# Designing an antibody Fv against a bacterial methyltransferase-family protein

The target was a bacterial methylated-DNA-[protein]-cysteine S-methyltransferase DNA binding domain-containing protein.

Target sequence: MILTVVSQIPYAKVATYGQIARLAGLPQHARLVGRVLSHLEENTDIPWYRVINAQAKISLNKLDSSGQNIQQQKLIQEGIVLDGDRVDLKRYQWDGWV

Starting Fv, numbered sequentially along each chain: VH: QVQLQESGPGLVKPSETLSLTCTVSGFSISLYNLHWVRQAPGKGLEWLGVILLSGITFYNTPFTSRLTISVDTSKNQFSLKLSSVTAADTAVYYCARENDRTFLHWGQGTLVTVSS VL: EIVLTQSPDFQSVTPKEKVTITCRASQSVEFDLHWYQQKPDQSPKLLIKHISVLESGIPSRFSGSGSGTDFTLTINSLEAEDAATYYCQQSKSRPWTFGQGTKLEIK

Backbone model:
């Protein structure tokens, strides 16, 4: 259910942990979303990097072998413009299944 | 290696149920959204439907009353049943795995002919 | 339902020429527009995803562009093996739909 919702976030769009939790039928369980995503395997096709916190900030600190933030690099590769570690939700937030 | 292979009868009589199985290898079907697409001879591609990794299904509008997509995780297979077929259902049927809303991996396709 | 209309339906071209194929959507599909190549008796092959992202292993002579409702597949210097039918596909809204196809022949 959580992973099914995350799998539906479109290319070049983002969603907040709270948004994912609500769409999965688990309102107020935003931390459970973070826990589920943290257990994903390294080579997953689930677009976990499109999930950000309520302040529109990249919340994962994992770095690649060259010292770059993995989540940030994946978002940049999709053409999402970041202001530091923040994403403009007005521009990039997924409108959900509706 | 990711592989998908369609199987099932190549000939189905009108009014009967077309039944196909997609056998997959190189991935677990419980982790992916899985689709069926068909192509009538000499015609374009037509999306039939999807089963999401949660088991939720969506079917293309003309097929909502006739189409069933299901999964057997123990066999790493998913299937298509299309009831009440007519000659218009003659096509090559493909199974496909979704990758970020695209179809990167397809089966080889299987021709199903609806004829008396 | 989002209708995708390709143009032209058919084109006969000589090797080394630049070929463009257009796809017009009846409503915005944002970035969820993809291109496939299909040769006779084969499964479709993903060429370009999300308007302009070249799939791994696809030659660099293929490119995609466009936005919103109007999209273009370009083959910069046509090769003989590029003779095929090309389809655009949208995944913005269910039901997912394909264009009617564009058949390219090599002269």
């Amino acid at each position: 259910m959580i992973l099914t919702v995350v799998s539906q976030i479109p290319y070049a769009k983002v969603a907040t942990y709270g948004q994912i939790a609500r769409l999965a039928g688990l309102p107020q369980h935003a931390r459970l979303v973070g826990r589920v995503l943290s257990h994903l395997e390294e080579n997953t096709d689930i677009p976990w990097y499109r999930v950000i916190n309520a302040q529109a900030k990249i919340s994962l600190n994992k770095l690649d072998s060259s010292g770059q933030n993995i989540q940030q690099q994946k978002l940049i590769q999709e053409g999402i413009v970041l202001d530091g570690d923040r994403v403009d939700l007005k521009r990039y937030q997924w409108d959900g299944w509706v | 290696q990711v592989q998908l292979q369609e199987s099932g009868p190549g000939l189905v009589k009108p009014s009967e149920t077309l039944s196909l199985t997609c056998t997959v290898s190189g991935f677990s079907i419980s982790l992916y959204n899985l689709h069926w697409v068909r192509q009538a001879p000499g015609k374009g591609l037509e999306w039939l439907g999807v089963i999401l990794l949660s088991g939720i299904t969506f079917y293309n509008t003309p097929f909502t009353s006739r189409l069933t997509i299901s999964v057997d995780t123990s066999k790493n297979q998913f299937s298509l049943k299309l009831s009440s077929v007519t000659a218009a259902d003659t096509a090559v049927y493909y199974c496909a795995r979704e990758n970020d809303r695209t179809f990167l991996h397809w089966g080889q396709g299987t021709l199903v002919t609806v004829s008396s | 339902e989002i209708v995708l209309t390709q143009s032209p339906d058919f084109q006969s071209v000589t090797p080394k020429e630049k070929v463009t194929i257009t796809c017009r959507a009846s409503q915005s599909v944002e970035f969820d527009l993809h291109w496939y190549q299909q040769k006779p008796d084969q499964s479709p092959k993903l060429l370009i995803k999300h308007i302009s992202v070249l799939e791994s292993g696809i030659p660099s002579r293929f490119s995609g562009s466009g936005s919103g409702t109007d999209f273009t597949l370009t083959i910069n210097s046509l090769e003989a093996e590029d003779a095929a039918t090309y389809y655009c596909q949208q995944s913005k809204s269910r039901p997912w739909t394909f264009g009617q196809g564009t058949k390219l022949e090599i002269k």

All structures and outcomes here were computed by comparing predicted interfaces, and none was measured.

## VL CDR1 and the VH loops

With VL F31Y, predicted binding held steady. Either ring lay against target Y11 and A12, so the added hydroxyl apparently offered little. The starting design remained the parent, the best design so far on which each candidate was built.

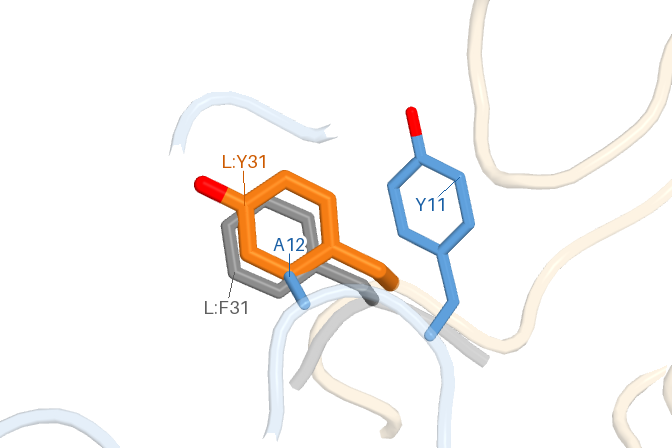
VL F31Y is shown with the old side chain gray, the new one orange, and target Y11 and A12 blue. Only one of the repeated predictions is pictured each time, with dashes for its possible hydrogen bonds; only those that persist from model to model count as bonds in the text.

VH N33Q was computed to be about equivalent to the parent. The longer amide lost the hydrogen bond to target S7 and only grazed T4 and Q8. New contacts from VL V53 to target Y11 and VL R94 to the target V98 backbone may have compensated. The replacement was not kept.

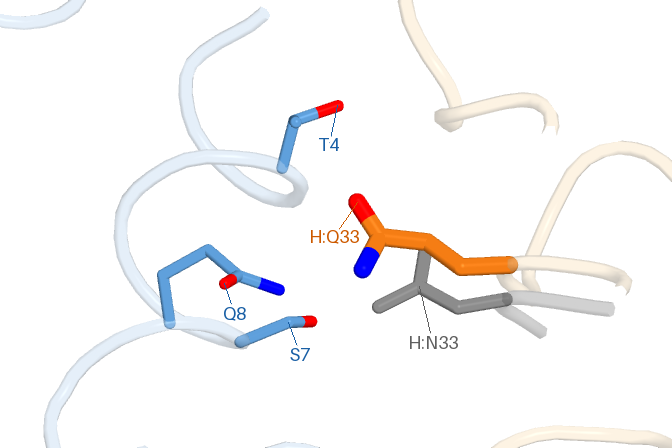
VH N33Q is shown beside target T4, S7 and Q8.

So here's the deal with VH S54Y/E98S/R101Q plus VL F31R: predicted binding was far worse. In the parent, VH S54 and R101 hydrogen-bonded to target T4 and Q8 respectively, while VL F31 covered target Y11 and A12. The candidate could not be placed reliably, leaving the cause unresolved.

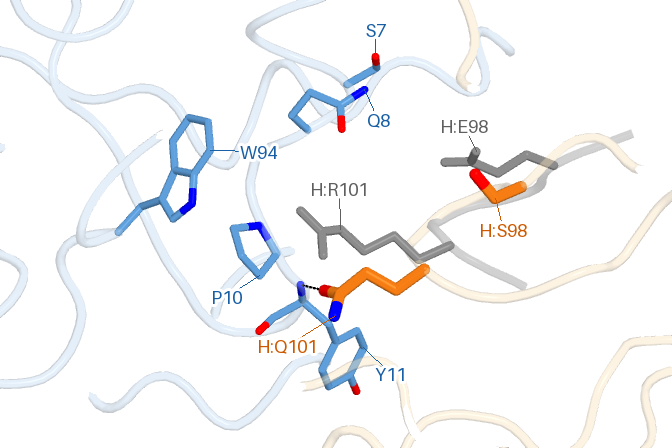
VH E98S/R101Q is shown with target S7, Q8, P10, Y11 and W94.

VH T102Y plus VL F31Y/D32G produced tighter modelled binding and became the parent. VL Y31 still met target Y11 and A12, VL G32 gave up a faint touch on target P10, and VH 102 had no lasting target contact before or after. These contacts do not explain the gain. Since VL F31Y alone had been neutral, the other replacements probably mattered, perhaps through loop shape.

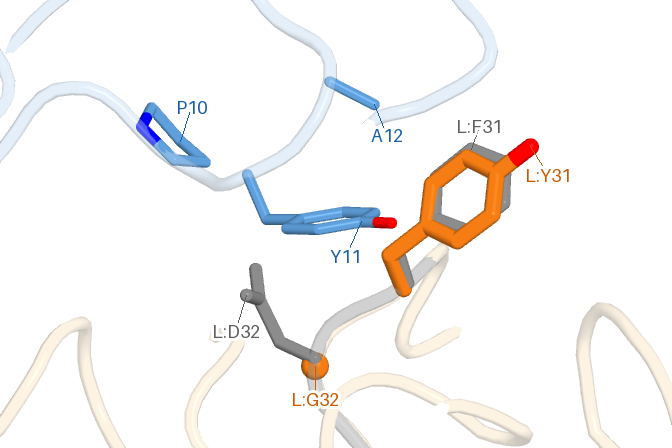
VL F31Y/D32G appears beside target P10, Y11 and A12.

Given VH L53P/S54D/D100S plus VL K92V, the Fv was predicted to bind far less strongly. The parent had used VH L53 and S54 against the target helix at L3 and T4, and VH D100 in a salt bridge with target R50. No dependable complex emerged, so a proline-strained loop and a missing charge pair are only plausible explanations.

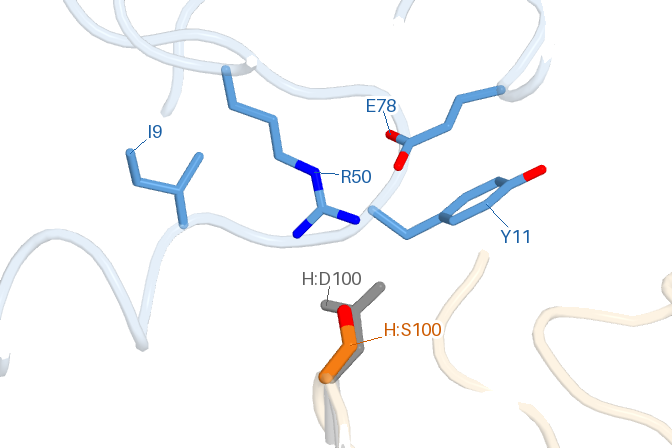
VH D100S is laid onto the parent's pose near target I9, Y11, R50 and E78.

VH N99S plus VL E30D/Y31T was expected to lower affinity sharply. VH N99 and VL E30 had only skimmed the target, whereas VL Y31 had rested on target Y11 and A12. Trading that broad ring for a small branched side chain is the natural suspect, though the candidate's placement was too uncertain to check.

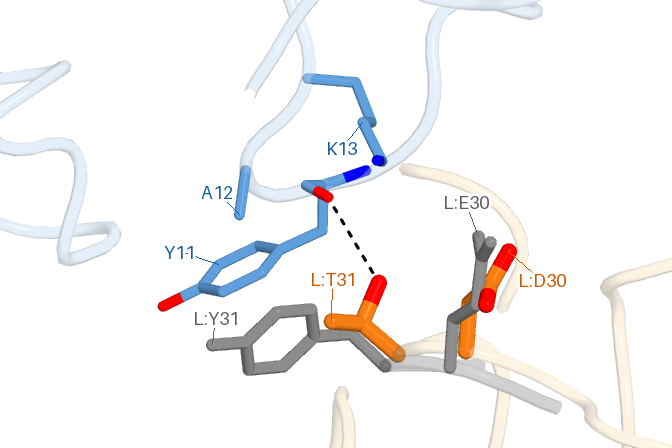
VL E30D/Y31T is shown with target Y11, A12 and K13.

## VH CDR2 and the target's N-terminal helix

With VH L52Y, predicted binding improved, and this candidate became the parent. Leucine had touched target T4 and W97; tyrosine retained them and reached Q8. A larger ring with a polar tip plausibly suits this partly polar, partly aromatic surface. Hydrogen bonds also appeared from VH S54 to target T4 and VH E98 to target Q8, while VL R94 lost its bond to that glutamine.

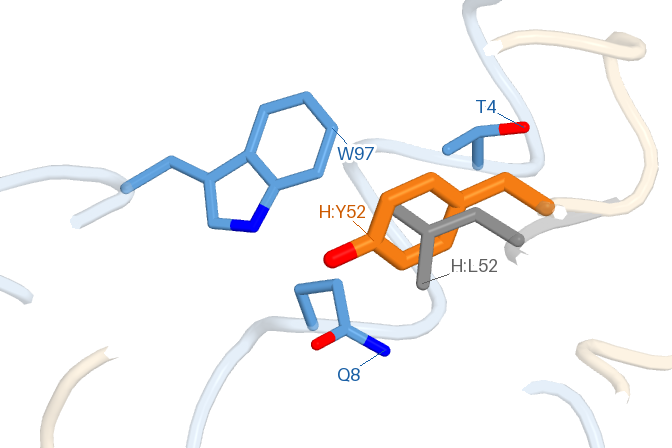
VH L52Y appears with target T4, Q8 and W97.

VH Y52N/S54Q plus VL H50L/R94M came out far worse than the parent in the prediction, with no trustworthy binding orientation. The old VH residues had covered target M1, T4, Q8 and W97, and the old VL residues target Y11, W97 and V98. Disturbing so much surface at once probably left too little support.

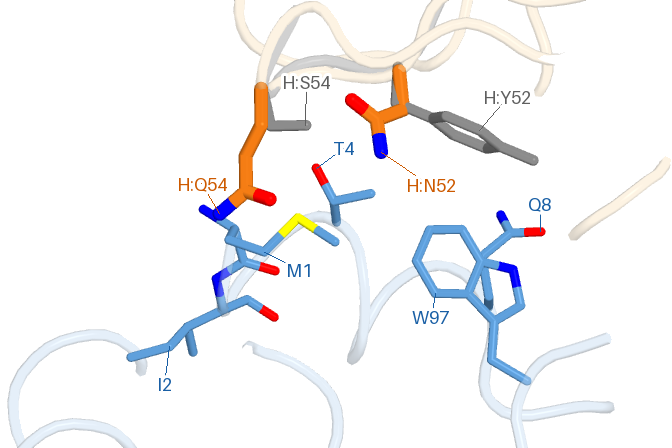
VH Y52N/S54Q is laid onto the parent's pose beside target M1, I2, T4, Q8 and W97.

As for VH I56W/R97H/E98S plus VL H50V, it was modelled to bind far worse. In the parent, VH I56 touched target M1, VH R97 paired with target D45, VH E98 hydrogen-bonded to target Q8, and VL H50 met target Y11. Histidine, shorter and mostly neutral, is a poor stand-in for arginine, but without a reliable structure no replacement could be singled out.

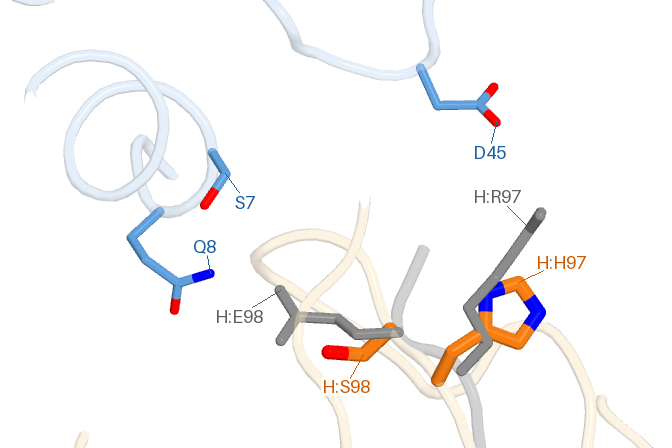
VH R97H/E98S is laid onto the parent's pose near target S7, Q8 and D45.

VH Y52H/L53F plus VL K92T/W96Y produced much looser predicted binding. The Fv shifted: VH H52 now met target V98, and VH F53 left target L3 to lie across M1, T4, V5 and Q8. The salt bridge from VL K92 to target D95 vanished, as did hydrogen bonds from VH Y32 and N33 to target D45 and S7. The new contacts apparently could not repay those losses.

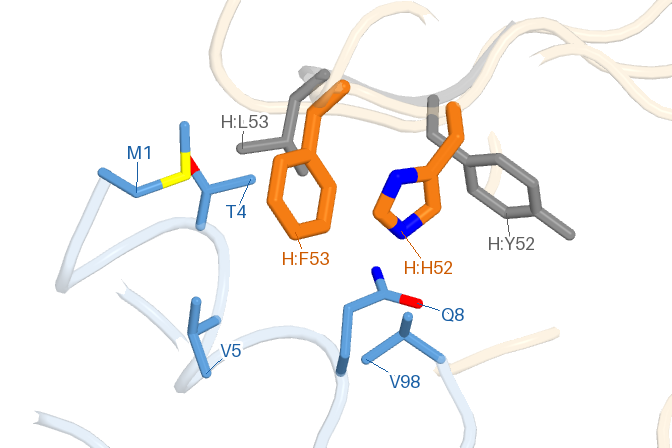
VH Y52H/L53F is shown near target M1, T4, V5, Q8 and V98, with the parent laid onto the new pose.

## VH CDR3 and its polar partners

Carrying VH Y52M/R101Y plus VL Y31F, the Fv was expected to bind far less strongly. VH Y101 reproduced arginine's contacts with target Q8 and P10, and VL F31 stayed on target Y11 and A12. VH M52, however, kept only target Q8, and VH N33 lost its bond to target S7. The reduced coverage could be responsible, as could removing arginine's charge.

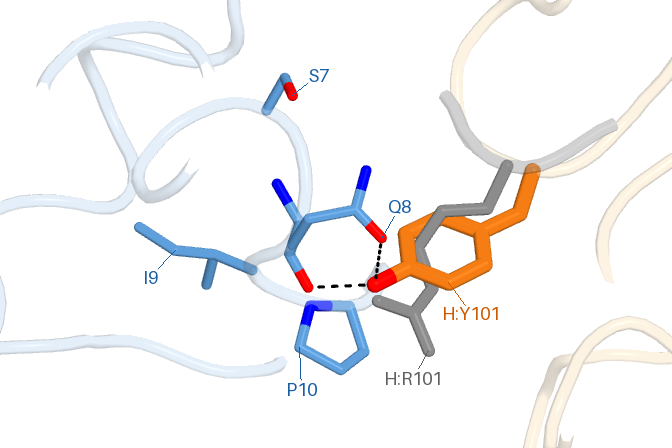
VH R101Y appears beside target S7, Q8, I9 and P10.

VH D100T plus VL Y31F/V53I was predicted to lower affinity greatly. The VL positions kept their contacts around target Y11, but threonine could not sustain VH D100's salt bridge with target R50. That pairing seemed to be worth more than relief from the nearby negative charge of target E78, although the replacement was never tested alone.

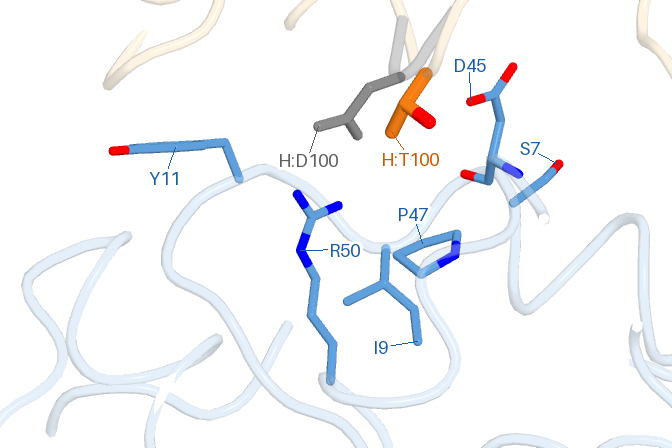
VH D100T is shown among target S7, I9, Y11, D45, P47 and R50.

With VH N33P/R97F plus VL S93D, computed binding weakened. VH P33 lost the hydrogen bond to target S7, VH F97 lost the salt bridge to target D45, and VL D93 lost a marginal touch on target V98. VH L53 also came away from target L3 and T4, suggesting that the disturbance spread into a neighbouring loop.

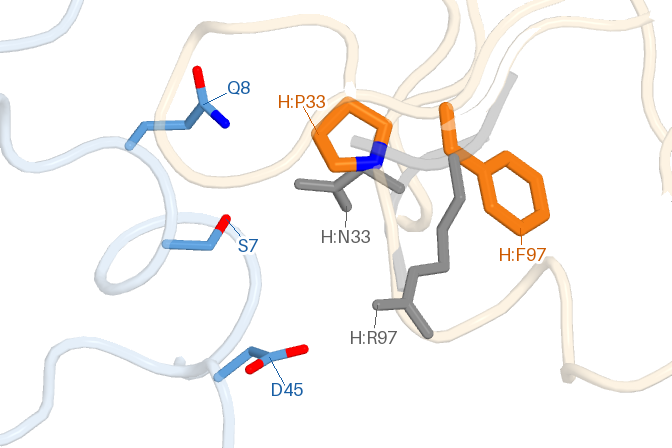
VH N33P/R97F appears with target S7, Q8 and D45.

VH L31V/R101Q plus VL Y31F/K92S was modelled as worse than the parent. VH Q101 still hydrogen-bonded to the target backbone but no longer lay against Q8 and P10, while VL S92 could not pair with target D95. VH Y52 also left target W97. Position 31 in either chain changed little at the interface, so lost packing and charge pairing seem likelier causes.

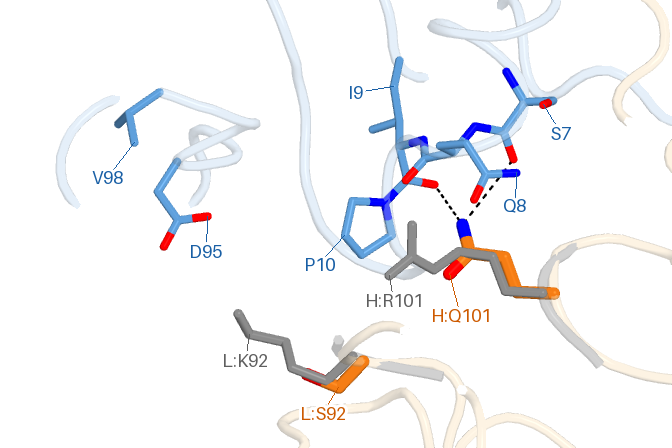
VH R101Q and VL K92S are shown with target S7, Q8, I9, P10, D95 and V98.

## Around target T4, Y11 and W97

Here's the deal with VH S28T/L34F/S54G/I56M: it was predicted to bind better, and it became the parent. VH M56 kept isoleucine's contact with target M1 and also reached W97. VH G54 surrendered serine's hydrogen bonds to target T4, but the VH L53 backbone bonded there instead. VH 28 and 34 stayed out of steady contact. Methionine's reach and glycine's flexibility may have helped, though neither was isolated.

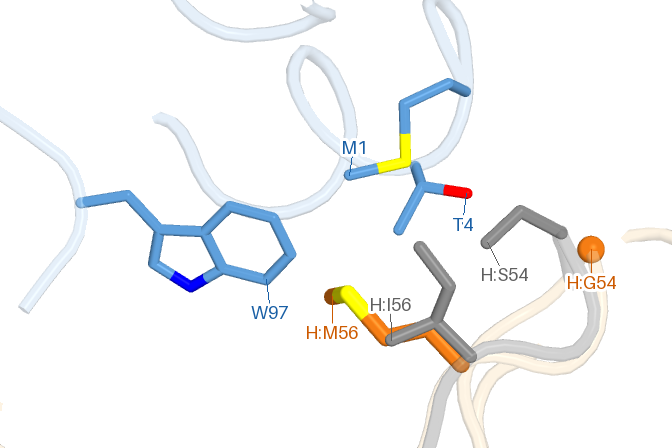
VH S54G/I56M appears beside target M1, T4 and W97.

VH E98N plus VL V53L/S93R produced roughly equivalent predicted binding and was not kept. VL L53 settled against target Y11 and VL R93 against target W97, while VH N98 lost the bond to target Q8. VH Y52 and M56 also left target W97, and VH R97 lost its salt bridge, so gains and losses apparently cancelled.

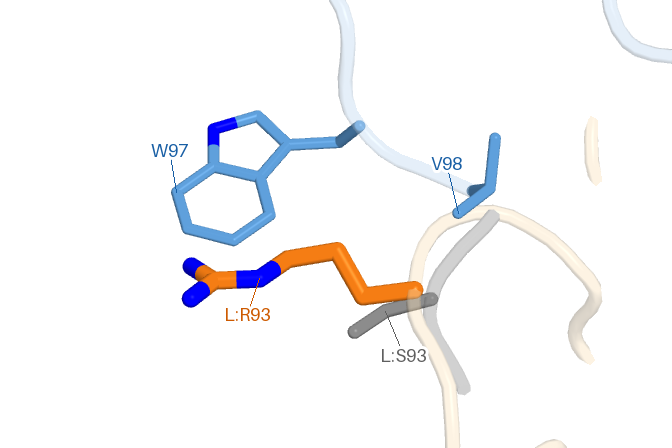
VL S93R is shown with target W97 and V98.

Given VH N33Y plus VL Y31W/V53Y, the Fv was computed to bind far less strongly. VH N33 had bonded to target S7, and the VL residues had sat by target Y11. Every replacement added bulk, which makes crowding plausible, but no credible complex was available to confirm it.

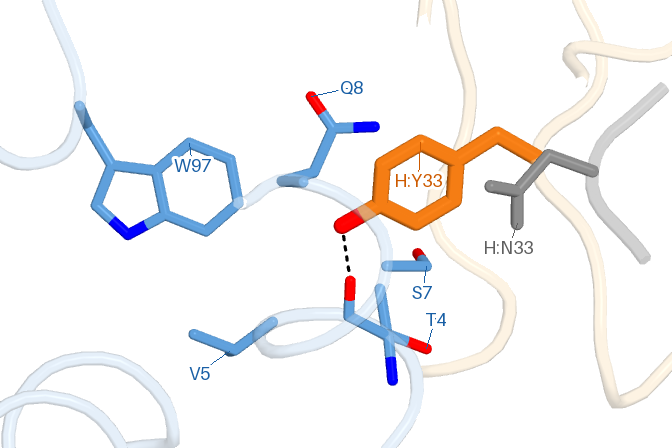
VH N33Y appears among target T4, V5, S7, Q8 and W97.

VH L53T was expected to reduce affinity sharply, so the parent stood. Leucine had nestled against target L3 and T4 while its backbone bonded to T4. Threonine offered a hydrogen bond to T4 but none of that packing. As this replacement came alone, it is good evidence that the spot favors a substantial nonpolar side chain.

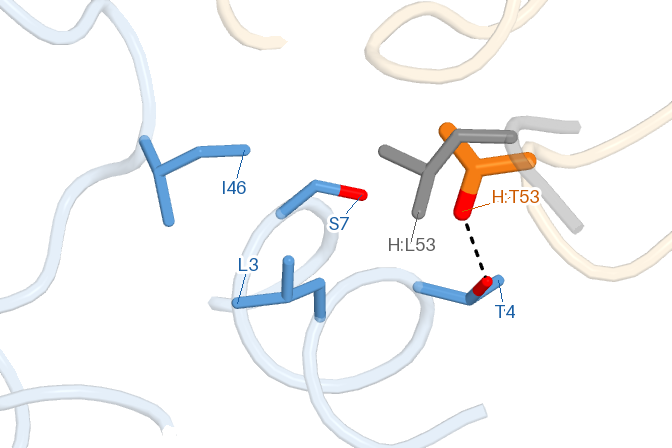
VH L53T is shown beside target L3, T4, S7 and I46.

## The interface as a whole

The best design carried VH S28T/L34F/L52Y/S54G/I56M/T102Y and VL F31Y/D32G. It was predicted to bind far better than the start, with moderate confidence in the modelled interface.

Final Fv: VH: QVQLQESGPGLVKPSETLSLTCTVSGFTISLYNFHWVRQAPGKGLEWLGVIYLGGMTFYNTPFTSRLTISVDTSKNQFSLKLSSVTAADTAVYYCARENDRYFLHWGQGTLVTVSS VL: EIVLTQSPDFQSVTPKEKVTITCRASQSVEYGLHWYQQKPDQSPKLLIKHISVLESGIPSRFSGSGSGTDFTLTINSLEAEDAATYYCQQSKSRPWTFGQGTKLEIK

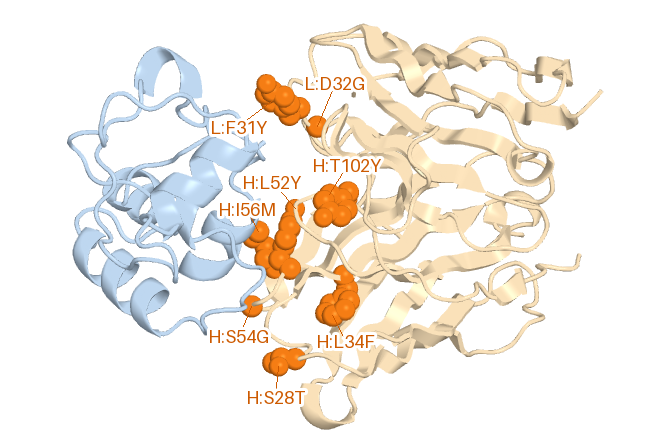
The final complex has the target pale blue, the Fv pale orange, and side chains that differ from the start as orange spheres.

The predictions favored broad packing by VH CDR2: tyrosine at 52 across target T4, Q8 and W97, and leucine at 53 against target L3 and T4. Less certainly, they favored glycine at VH 54 with methionine at VH 56 reaching target M1 and W97. On the VL side, phenylalanine or tyrosine at 31 and histidine at 50 covered target Y11, while VL R94 lay along target W97 and V98.

The favored polar arrangement put an acid at VH 100 opposite target R50, VH Y32 and R97 at target D45, and arginine at VH 101 along target Q8 and P10. Much of that evidence came from combined replacements, and the bonds made by VH N33, R97 and E98 could be lost without a net penalty when other contacts appeared.

The predictions argued against a small polar residue at VH 53. They also disfavored combinations that replaced VH Y52 or R101, neutralized VH D100, put proline into the contacting loops, or added bulk at VH 33 and around target Y11 together.